Designing a minibinder against the transcriptional regulator Hpr

The starting design is an 80-residue helical minibinder that rests its second and third helices against Hpr, an HTH-type transcriptional regulator from Salisediminibacterium. All structures and binding effects here are inferred by computation, not observed.

Target: MNREYEQHILLNHIRAASKTVDDDWQRNAKSIGLTAAEQHILWIVHSYESLSVTDIADIGLWDRSTVMQVLKRMQGKDLIEMQKDHYDRRRSFVYLTDAGKQKRVESSQFEFEMYTFMKKYFEDKKELLEGMNDFFKAANTHFHGKSFINWLEHSKESDMFKDKKE

Starting design: SAVLAEMDRLAAELERLLAAMQQAARDGDDERLEALMREAFTLAKRSARSAYKNRGLLPTPSGPRLQDAIYRTHRFLLHN

Co-folded model of the target and the binder:
């Protein structure tokens, strides 16, 4: 089999699957009255309880000015609070309000079609799932560095699948 | 006050963990680094929650120290 042809096929599958995942996130955001960026920031901040604007930009792969624009909209919706650093006024820390925490919980209860499909598909294909995760971890580390991967691994994704919140 | 003392204690522990993580990274001790990073992540979350709960006290000297310790810990965790 021509390896370049097989890689081309895989690339096209990635592009098509990525659209499905993006559509799931768009539907989730719409269901709770947010943009996709606002929804992502809820999850990013929740994982760490608070983060600087710089850290949010690094994790979300956005520039700082874009993050600030989104945060101002979220603040207007009472989803976040910002606290300026008293030593360095350029540094701001972002916290979820009670309303923001509730929106994040609402977002976590959305049933993603891709997750439902993957849960059933991989039920008896554990090695394949591990191999796919290994590939995407390598690619994402290469193109985006460690910050996204570290956020994902450190965020205790189990909160997404826990039956009960503390 | 008890709250300011706790903020100072959390900051000091984060500073200690950060130094230990930096040393483990220099030593190439991946098992120790991983264990310290898990501990630091848990403490950073607790510290961030405390900083927000007690945000009226962030203008005191204990506030900026705690915020800086959290920030530097997050930067390390995200880039290592």
């Amino acid at each position: 089999m021509n390896r370049e042809y097989e890689q081309h096929i895989l690339l096209n599958h990635i592009r098509a699957a990525s659209k499905t995942v993006d559509d799931d996130w768009q539907r989730n955001a719409k269901s709770i009255g947010l943009t996709a960026a606002e929804q992502h920031i809820l999850w990013i901040v929740h994982s760490y309880e608070s983060l600087s604007v710089t850290d949010i930009a690094d994790i979300g792969l956005w520039d700082r000015s874009t993050v600030m624009q989104v945060l101002k909209r979220m603040q207007g919706k009472d989803l976040i609070e910002m606290q300026k650093d008293h030593y360095d006024r350029r540094r701001s820390f972002v916290y979820l309000t009670d309303a923001g925490k509730q929106k994040r919980v609402e977002s976590s209860q959305f049933e993603f079609e891709m997750y439902t499909f993957m849960k059933k598909y991989f039920e008896d294909k554990k090695e394949l799932l591990e191999g796919m995760n290994d590939f995407f971890k390598a690619a994402n580390t290469h193109f985006h560095g460690k910050s996204f991967i570290n956020w994902l691994e450190h965020s205790k994704e189990s909160d997404m699948f826990k039956d009960k919140k503390e | 006050s008890a709250v300011l003392a706790e903020m100072d204690r959390l900051a000091a522990e984060l500073e200690r963990l950060l130094a230990a993580m930096q040393q483990a990274a220099r030593d190439g001790d991946d098992e120790r680094l991983e264990a310290l990073m898990r501990e630091a992540f848990t403490l950073a979350k607790r510290s961030a929650r405390s900083a927000y709960k007690n945000r009226g006290l962030l203008p005191t000297p204990s506030g900026p120290r705690l915020q800086d310790a959290i920030y530097r810990t997050h930067r390390f965790l995200l880039h290592n």

From binder helix 2, Phe41 lies against target Tyr48 and His154, Arg49 pairs with target Glu49, and Tyr52 hydrogen-bonds to target Glu81. From helix 3, Asp68 pairs with target Arg91, Arg75 pairs with target Asp55 and Asp58, and Leu78 nestles against target Ile59 and Trp151. Each step alters the parent sequence, meaning the best design so far.

Problem. Up, down or flat: where does predicted binding go with E31D and P59A?

Solution. Up. Binder position 31 makes no lasting contact with either side chain, and loop position 59 only grazes target His86 before and after. The contacts do not explain the gain. Both changes enter the parent sequence.

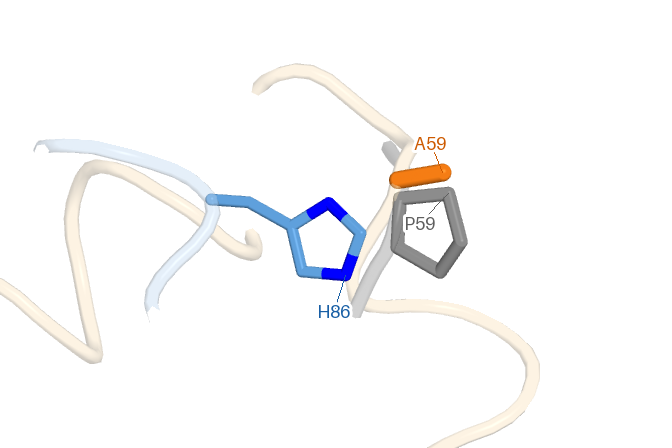
P59A beside target His86, with the old side chain gray, the new one orange and target residues blue. The close-ups each come from a single predicted structure, whose polar contacts are dashed; the description keeps to bonds found in a majority of the models.

Problem. Is the variant with K45E, P64N, L77Y and L78M predicted to bind better, worse or the same?

Solution. Much worse, with no reliable placement on the target. Binder Lys45 lay against target Glu49, where a glutamate could be repelled. The snug fit of binder Leu78 may also suffer, but the four changes cannot be separated.

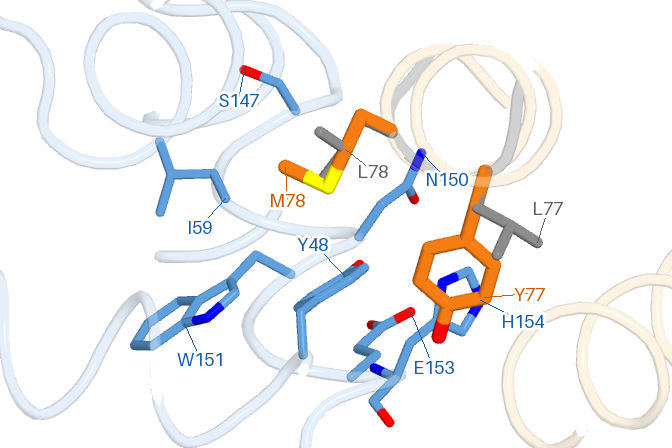
L78M and L77Y overlaid on the parent's pose, near target Ile59, Asn150 and Trp151.

Problem. D68Q with N80K would impair predicted recognition. True?

Solution. True. Binder Gln68 still touches target Tyr87 but gives up the salt bridge to target Arg91, while position 80 stays peripheral. Binder Tyr52 and Gln67 also lose hydrogen bonds. Neither change can be blamed alone, though a lysine near target Lys146 may be unwelcome.

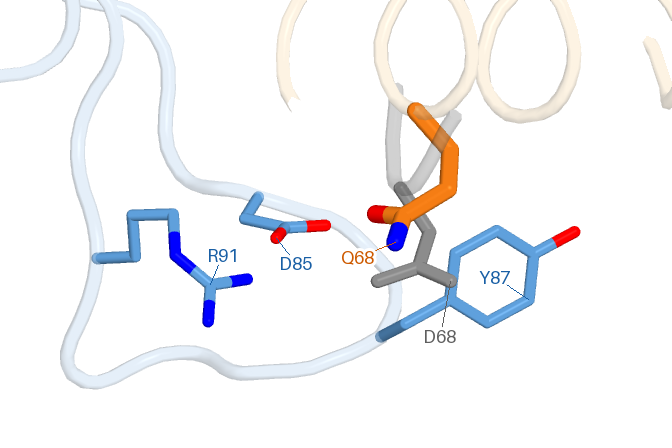
D68Q with target Asp85, Tyr87 and Arg91.

Problem. Is predicted binding lost with Y52W and D68R?

Solution. Yes, it declines sharply. Binder Trp52 still covers target Glu81 and Tyr95, without tyrosine's hydrogen bond. Binder Arg68 replaces the salt bridge with a positive charge near target Arg91, so repulsion is a plausible cause.

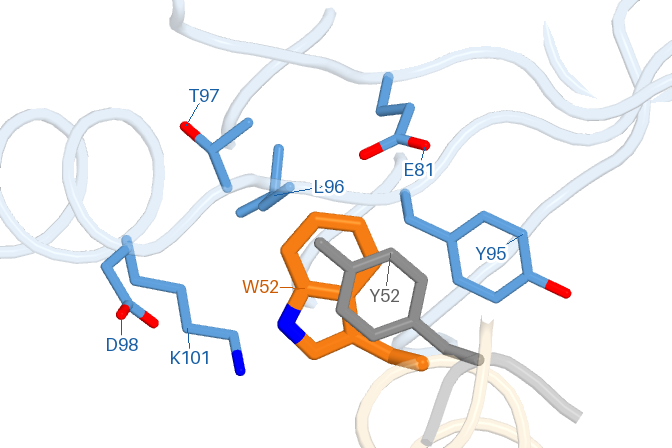
Y52W with target Glu81, Tyr95 and Thr97.

Problem. How should M37N, F41Y, A51E and D68F together rank against the parent sequence in predicted binding?

Solution. Far below, and no dependable pose emerges. Binder positions 37 and 51 were marginal, but Phe41 packed against the target. Phenylalanine at 68 also offers target Arg91 no side-chain hydrogen bond, which may contribute.

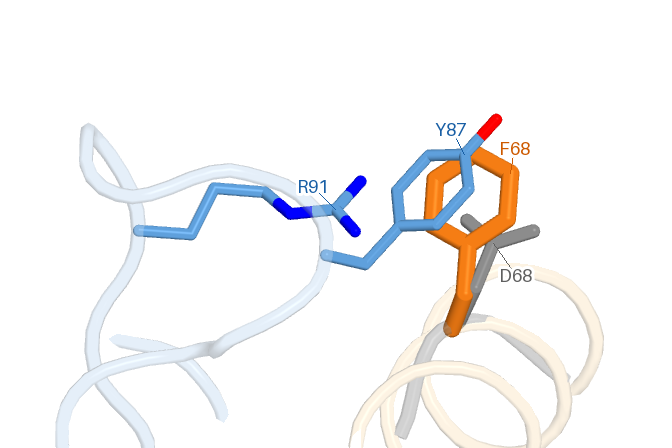
D68F overlaid on the parent's pose, beside target Tyr87 and Arg91.

Problem. Is predicted binding better after A48N and D68Q, or not?

Solution. Better, yes. Binder Ala48 merely leaned on target Glu49, whereas Asn48 hydrogen-bonds to the backbone of target Tyr48 and Ser50. Binder Gln68 now hydrogen-bonds to target Arg91, so a neutral partner can serve there. Since D68Q also appeared in a weaker variant, Asn48 is the likelier source of the gain. Both are carried forward.

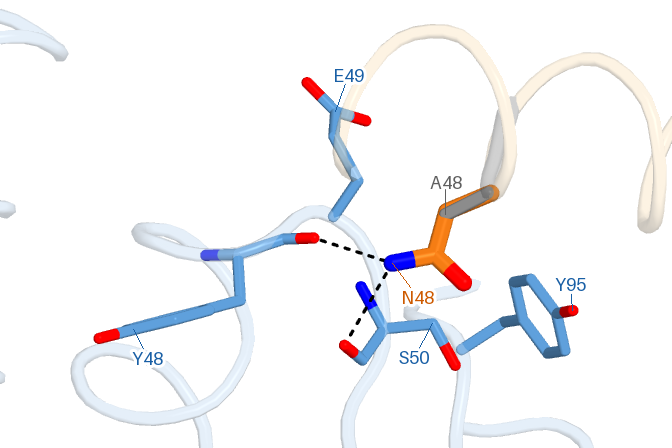
A48N with target Tyr48, Glu49 and Ser50.

Problem. Do M37E, R49L, A51K and L58F send predicted binding up, down or nowhere?

Solution. Steeply down. Binder Leu49 cannot keep arginine's salt bridge to target Glu49, and Phe58 leaves the contacts that leucine made with target Gln83 and His86. Positions 37 and 51 add little, while binder Asn48 lets go of target Ser50. These losses probably add up.

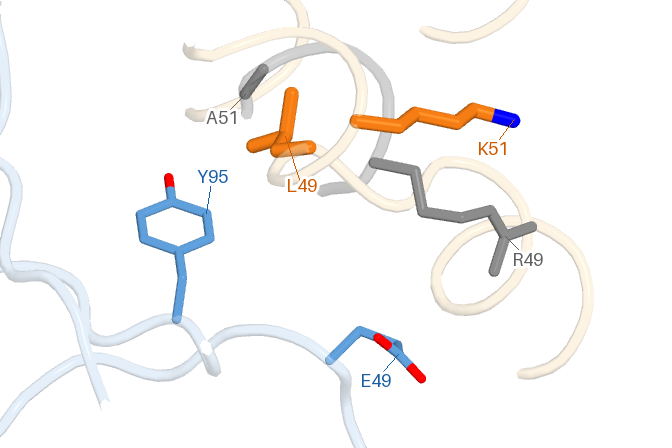
R49L and A51K with target Glu49 and Tyr95.

Problem. With F41T and A59S, is the modelled binding better, worse or the same?

Solution. Far worse, and the binder's position becomes uncertain. Binder Ala59 hardly met the target, whereas Phe41 spanned target Tyr48, His154 and Glu157. Threonine is probably too small to replace that ring.

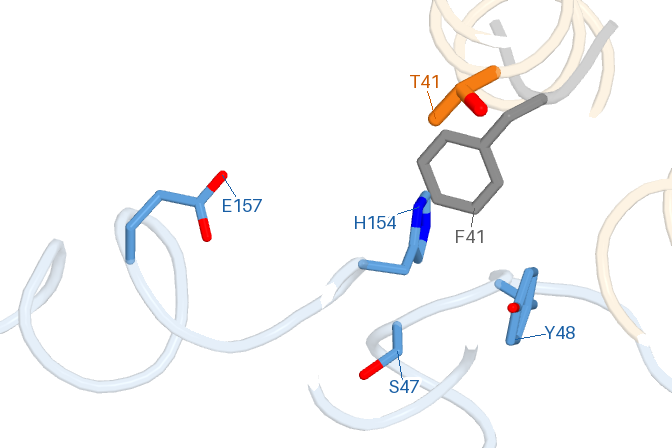
F41T with target Tyr48, His154 and Glu157.

Problem. Y52W with T73S would impair modelled recognition. True?

Solution. True, severely, and no trustworthy pose remains. Tryptophan lacks the hydroxyl that binder Tyr52 offered target Glu81, and binder Thr73 had no stable target contact. These contacts do not account for so large a drop.

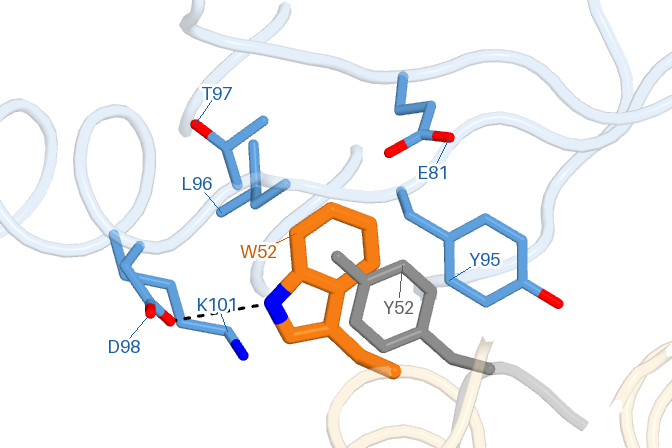
Y52W near target Glu81 and Tyr95.

Problem. Is binding expected to be lost with K45Q and R75P?

Solution. Yes, heavily, with no convincing pose. Binder Lys45 lay along target Tyr48 and Glu49, and Arg75 bridged target Asp55 and Asp58. Both positive charges disappear from an acidic surface, and proline probably distorts helix 3 as well.

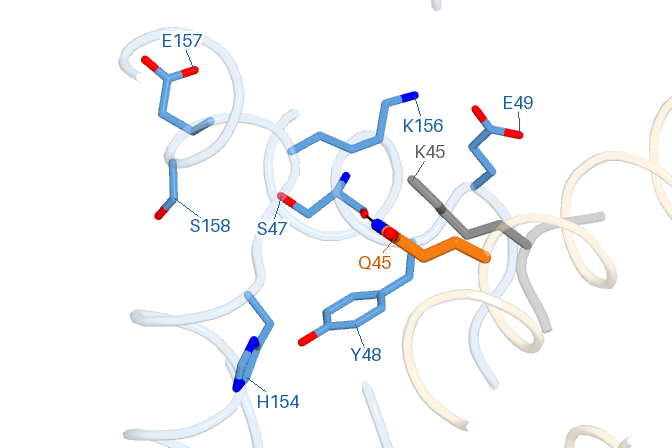
K45Q with target Ser47, Tyr48 and Glu49.

Problem. Where should Y52W with H74Q rank against the parent sequence in predicted binding?

Solution. About level. Binder Gln74 trades histidine's packing on target Tyr48 and Leu51 for a hydrogen bond to the backbone of target Ser50. Binder Trp52 keeps its packing, but target Glu81 loses its bonds to binder positions 52 and 55. Gains and losses seem to cancel, so the parent sequence stays.

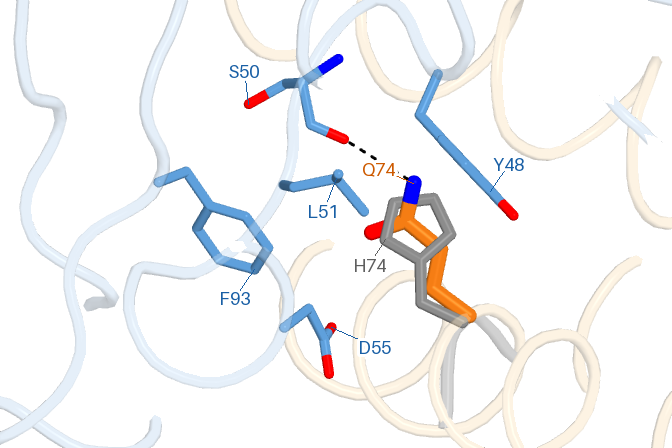
H74Q with target Tyr48, Ser50 and Leu51.

Problem. Is computed binding better after A44Q, Y52W, H74Q and H79N, or not?

Solution. Better, yes. Binder Gln44 reaches target Tyr48, which alanine did not. Binder Gln74 touches that ring too while bonding to the target Ser50 backbone, Trp52 packs as before, and Asn79 stays at the fringe. Only A44Q and H79N distinguish this variant from the previous one, so that pair tips the balance, perhaps by enclosing Tyr48 more fully. All four join the parent sequence.

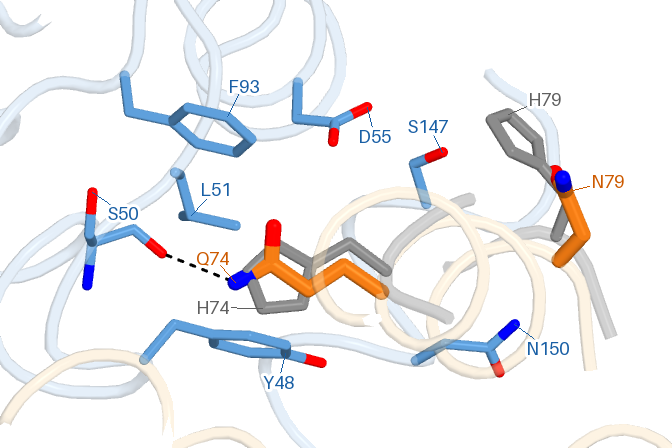
H74Q and H79N with target Tyr48, Ser50, Ser147 and Asn150.

Problem. Up, down or flat: what is predicted for binding with R38Y, F41T, P64I and L77N?

Solution. Far down. Binder Tyr38 gains contact with target Glu157, Ile64 keeps proline's partners, and the backbone bond from position 77 shifts from target His154 to Asn150. Binder Thr41 fails to reach target Tyr48, again suggesting that a large ring belongs there, though other contacts loosen too.

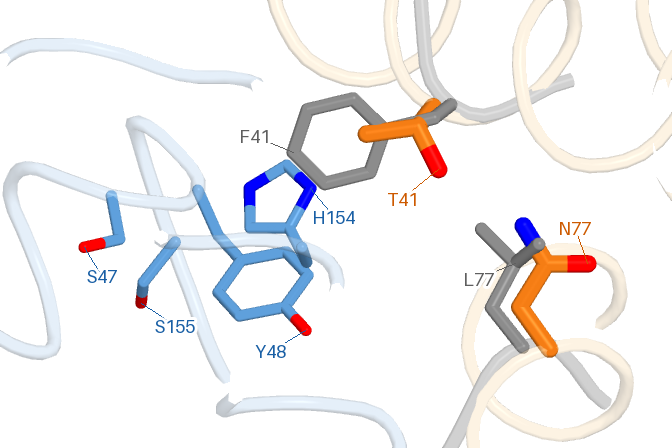
F41T and L77N with target Tyr48 and His154.

Problem. Do K45Y, N48Y, R55Y and Q67N leave predicted binding better, worse or the same?

Solution. Much worse, without a credible pose. Binder Asn48 and Gln67 both hydrogen-bonded to target backbone, the latter at Lys84 and His86. Tyrosine may be too bulky for the first role and asparagine too short for the second. Positions 45 and 55 also lose their charges.

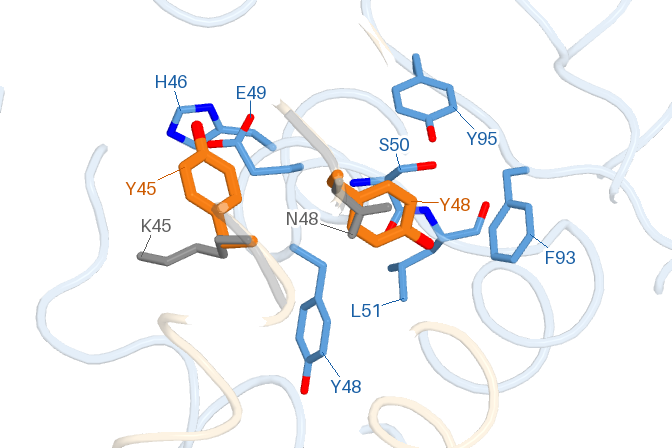
N48Y and K45Y overlaid on the parent's pose, near target Tyr48, Glu49 and Ser50.

Problem. A51L with L78M would impair predicted recognition. True?

Solution. True. Binder position 51 still only brushes target Tyr95. Binder Met78 keeps the backbone bond to target Asn150 but leaves target Ile59 and Trp151 for Tyr48 and Leu51. Branched leucine seems to fit that hydrophobic patch better.

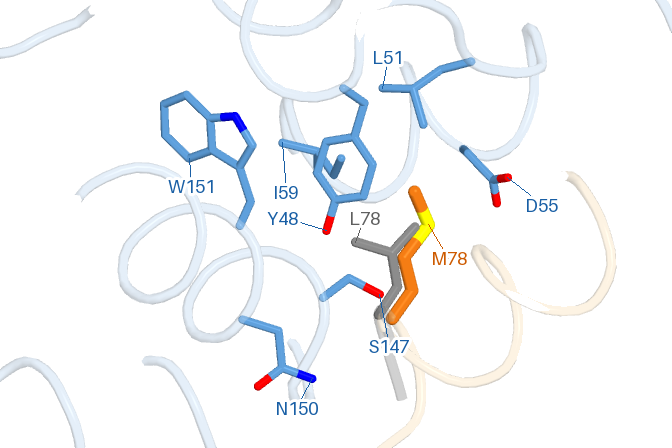
L78M with target Tyr48, Leu51, Ile59 and Trp151.

Problem. Is modelled binding lost with R38L, Y71Q, L77I and N79L?

Solution. Yes, by a wide margin, and the pose is unresolved. Binder positions 38 and 79 had little contact, and 77 bonded through its backbone. Removing the binder Tyr71 ring from target Ser52, Arg91 and Phe93 is the leading suspect.

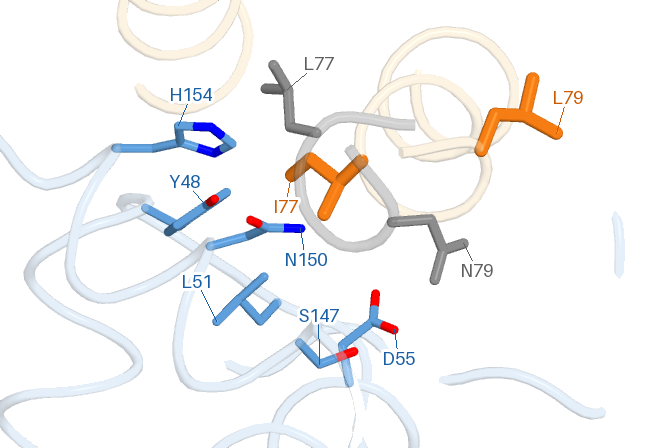
N79L and L77I overlaid on the parent's pose, near target Ser147, Asn150 and His154.

Problem. How should N48A with Q67P rank against the parent sequence in predicted binding?

Solution. Far below, with no settled pose. Both changes remove binder amides that bonded to target backbone. Earlier designs docked with Ala48, so proline within helix 3 is probably the greater disruption.

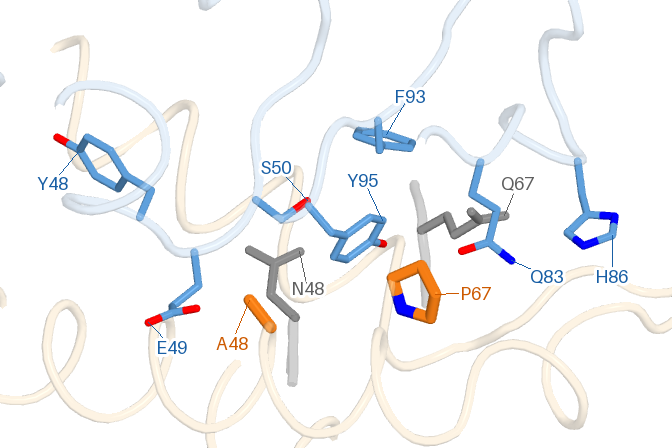
N48A and Q67P with target Tyr48, Ser50, His86 and Phe93.

The best design comes from step 12 and carries E31D, A44Q, A48N, Y52W, P59A, D68Q, H74Q and H79N. It is predicted to bind far better than the start, with a confidently modelled interface.

Best design: SAVLAEMDRLAAELERLLAAMQQAARDGDDDRLEALMREAFTLQKRSNRSAWKNRGLLATPSGPRLQQAIYRTQRFLLNN

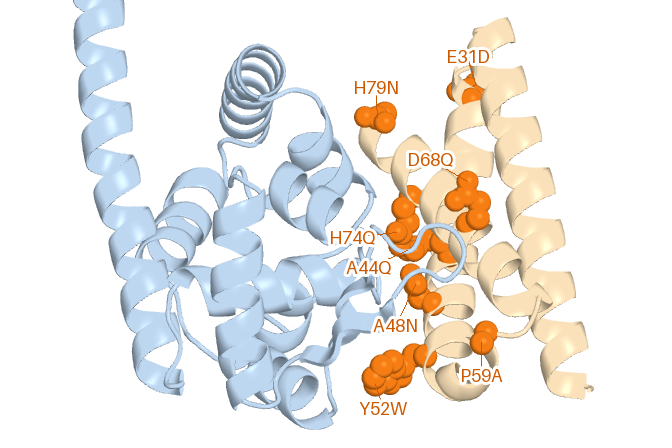
The final complex, with the target pale blue, the binder pale orange and changed side chains as orange spheres.

What does this target want? The changes came in groups, so individual roles remain inferences. The predictions favor surrounding target Tyr48 with binder Phe41, Gln44, Lys45 and Gln74. They favor aromatic rings at binder 52 and 71, against target Tyr95 and Phe93 respectively, and leucine at 78 against target Ile59 and Trp151. Amides at binder 48, 67 and 74 suit the target's exposed backbone. Arginines at 49 and 75 meet its acidic residues, and a hydrogen-bond acceptor at 68 meets its Arg91.

The predictions disfavor shrinking the rings at binder 41 or 71, stripping charge from 45, 49 or 75, placing arginine or phenylalanine at 68, and putting proline at 67 or 75 in helix 3.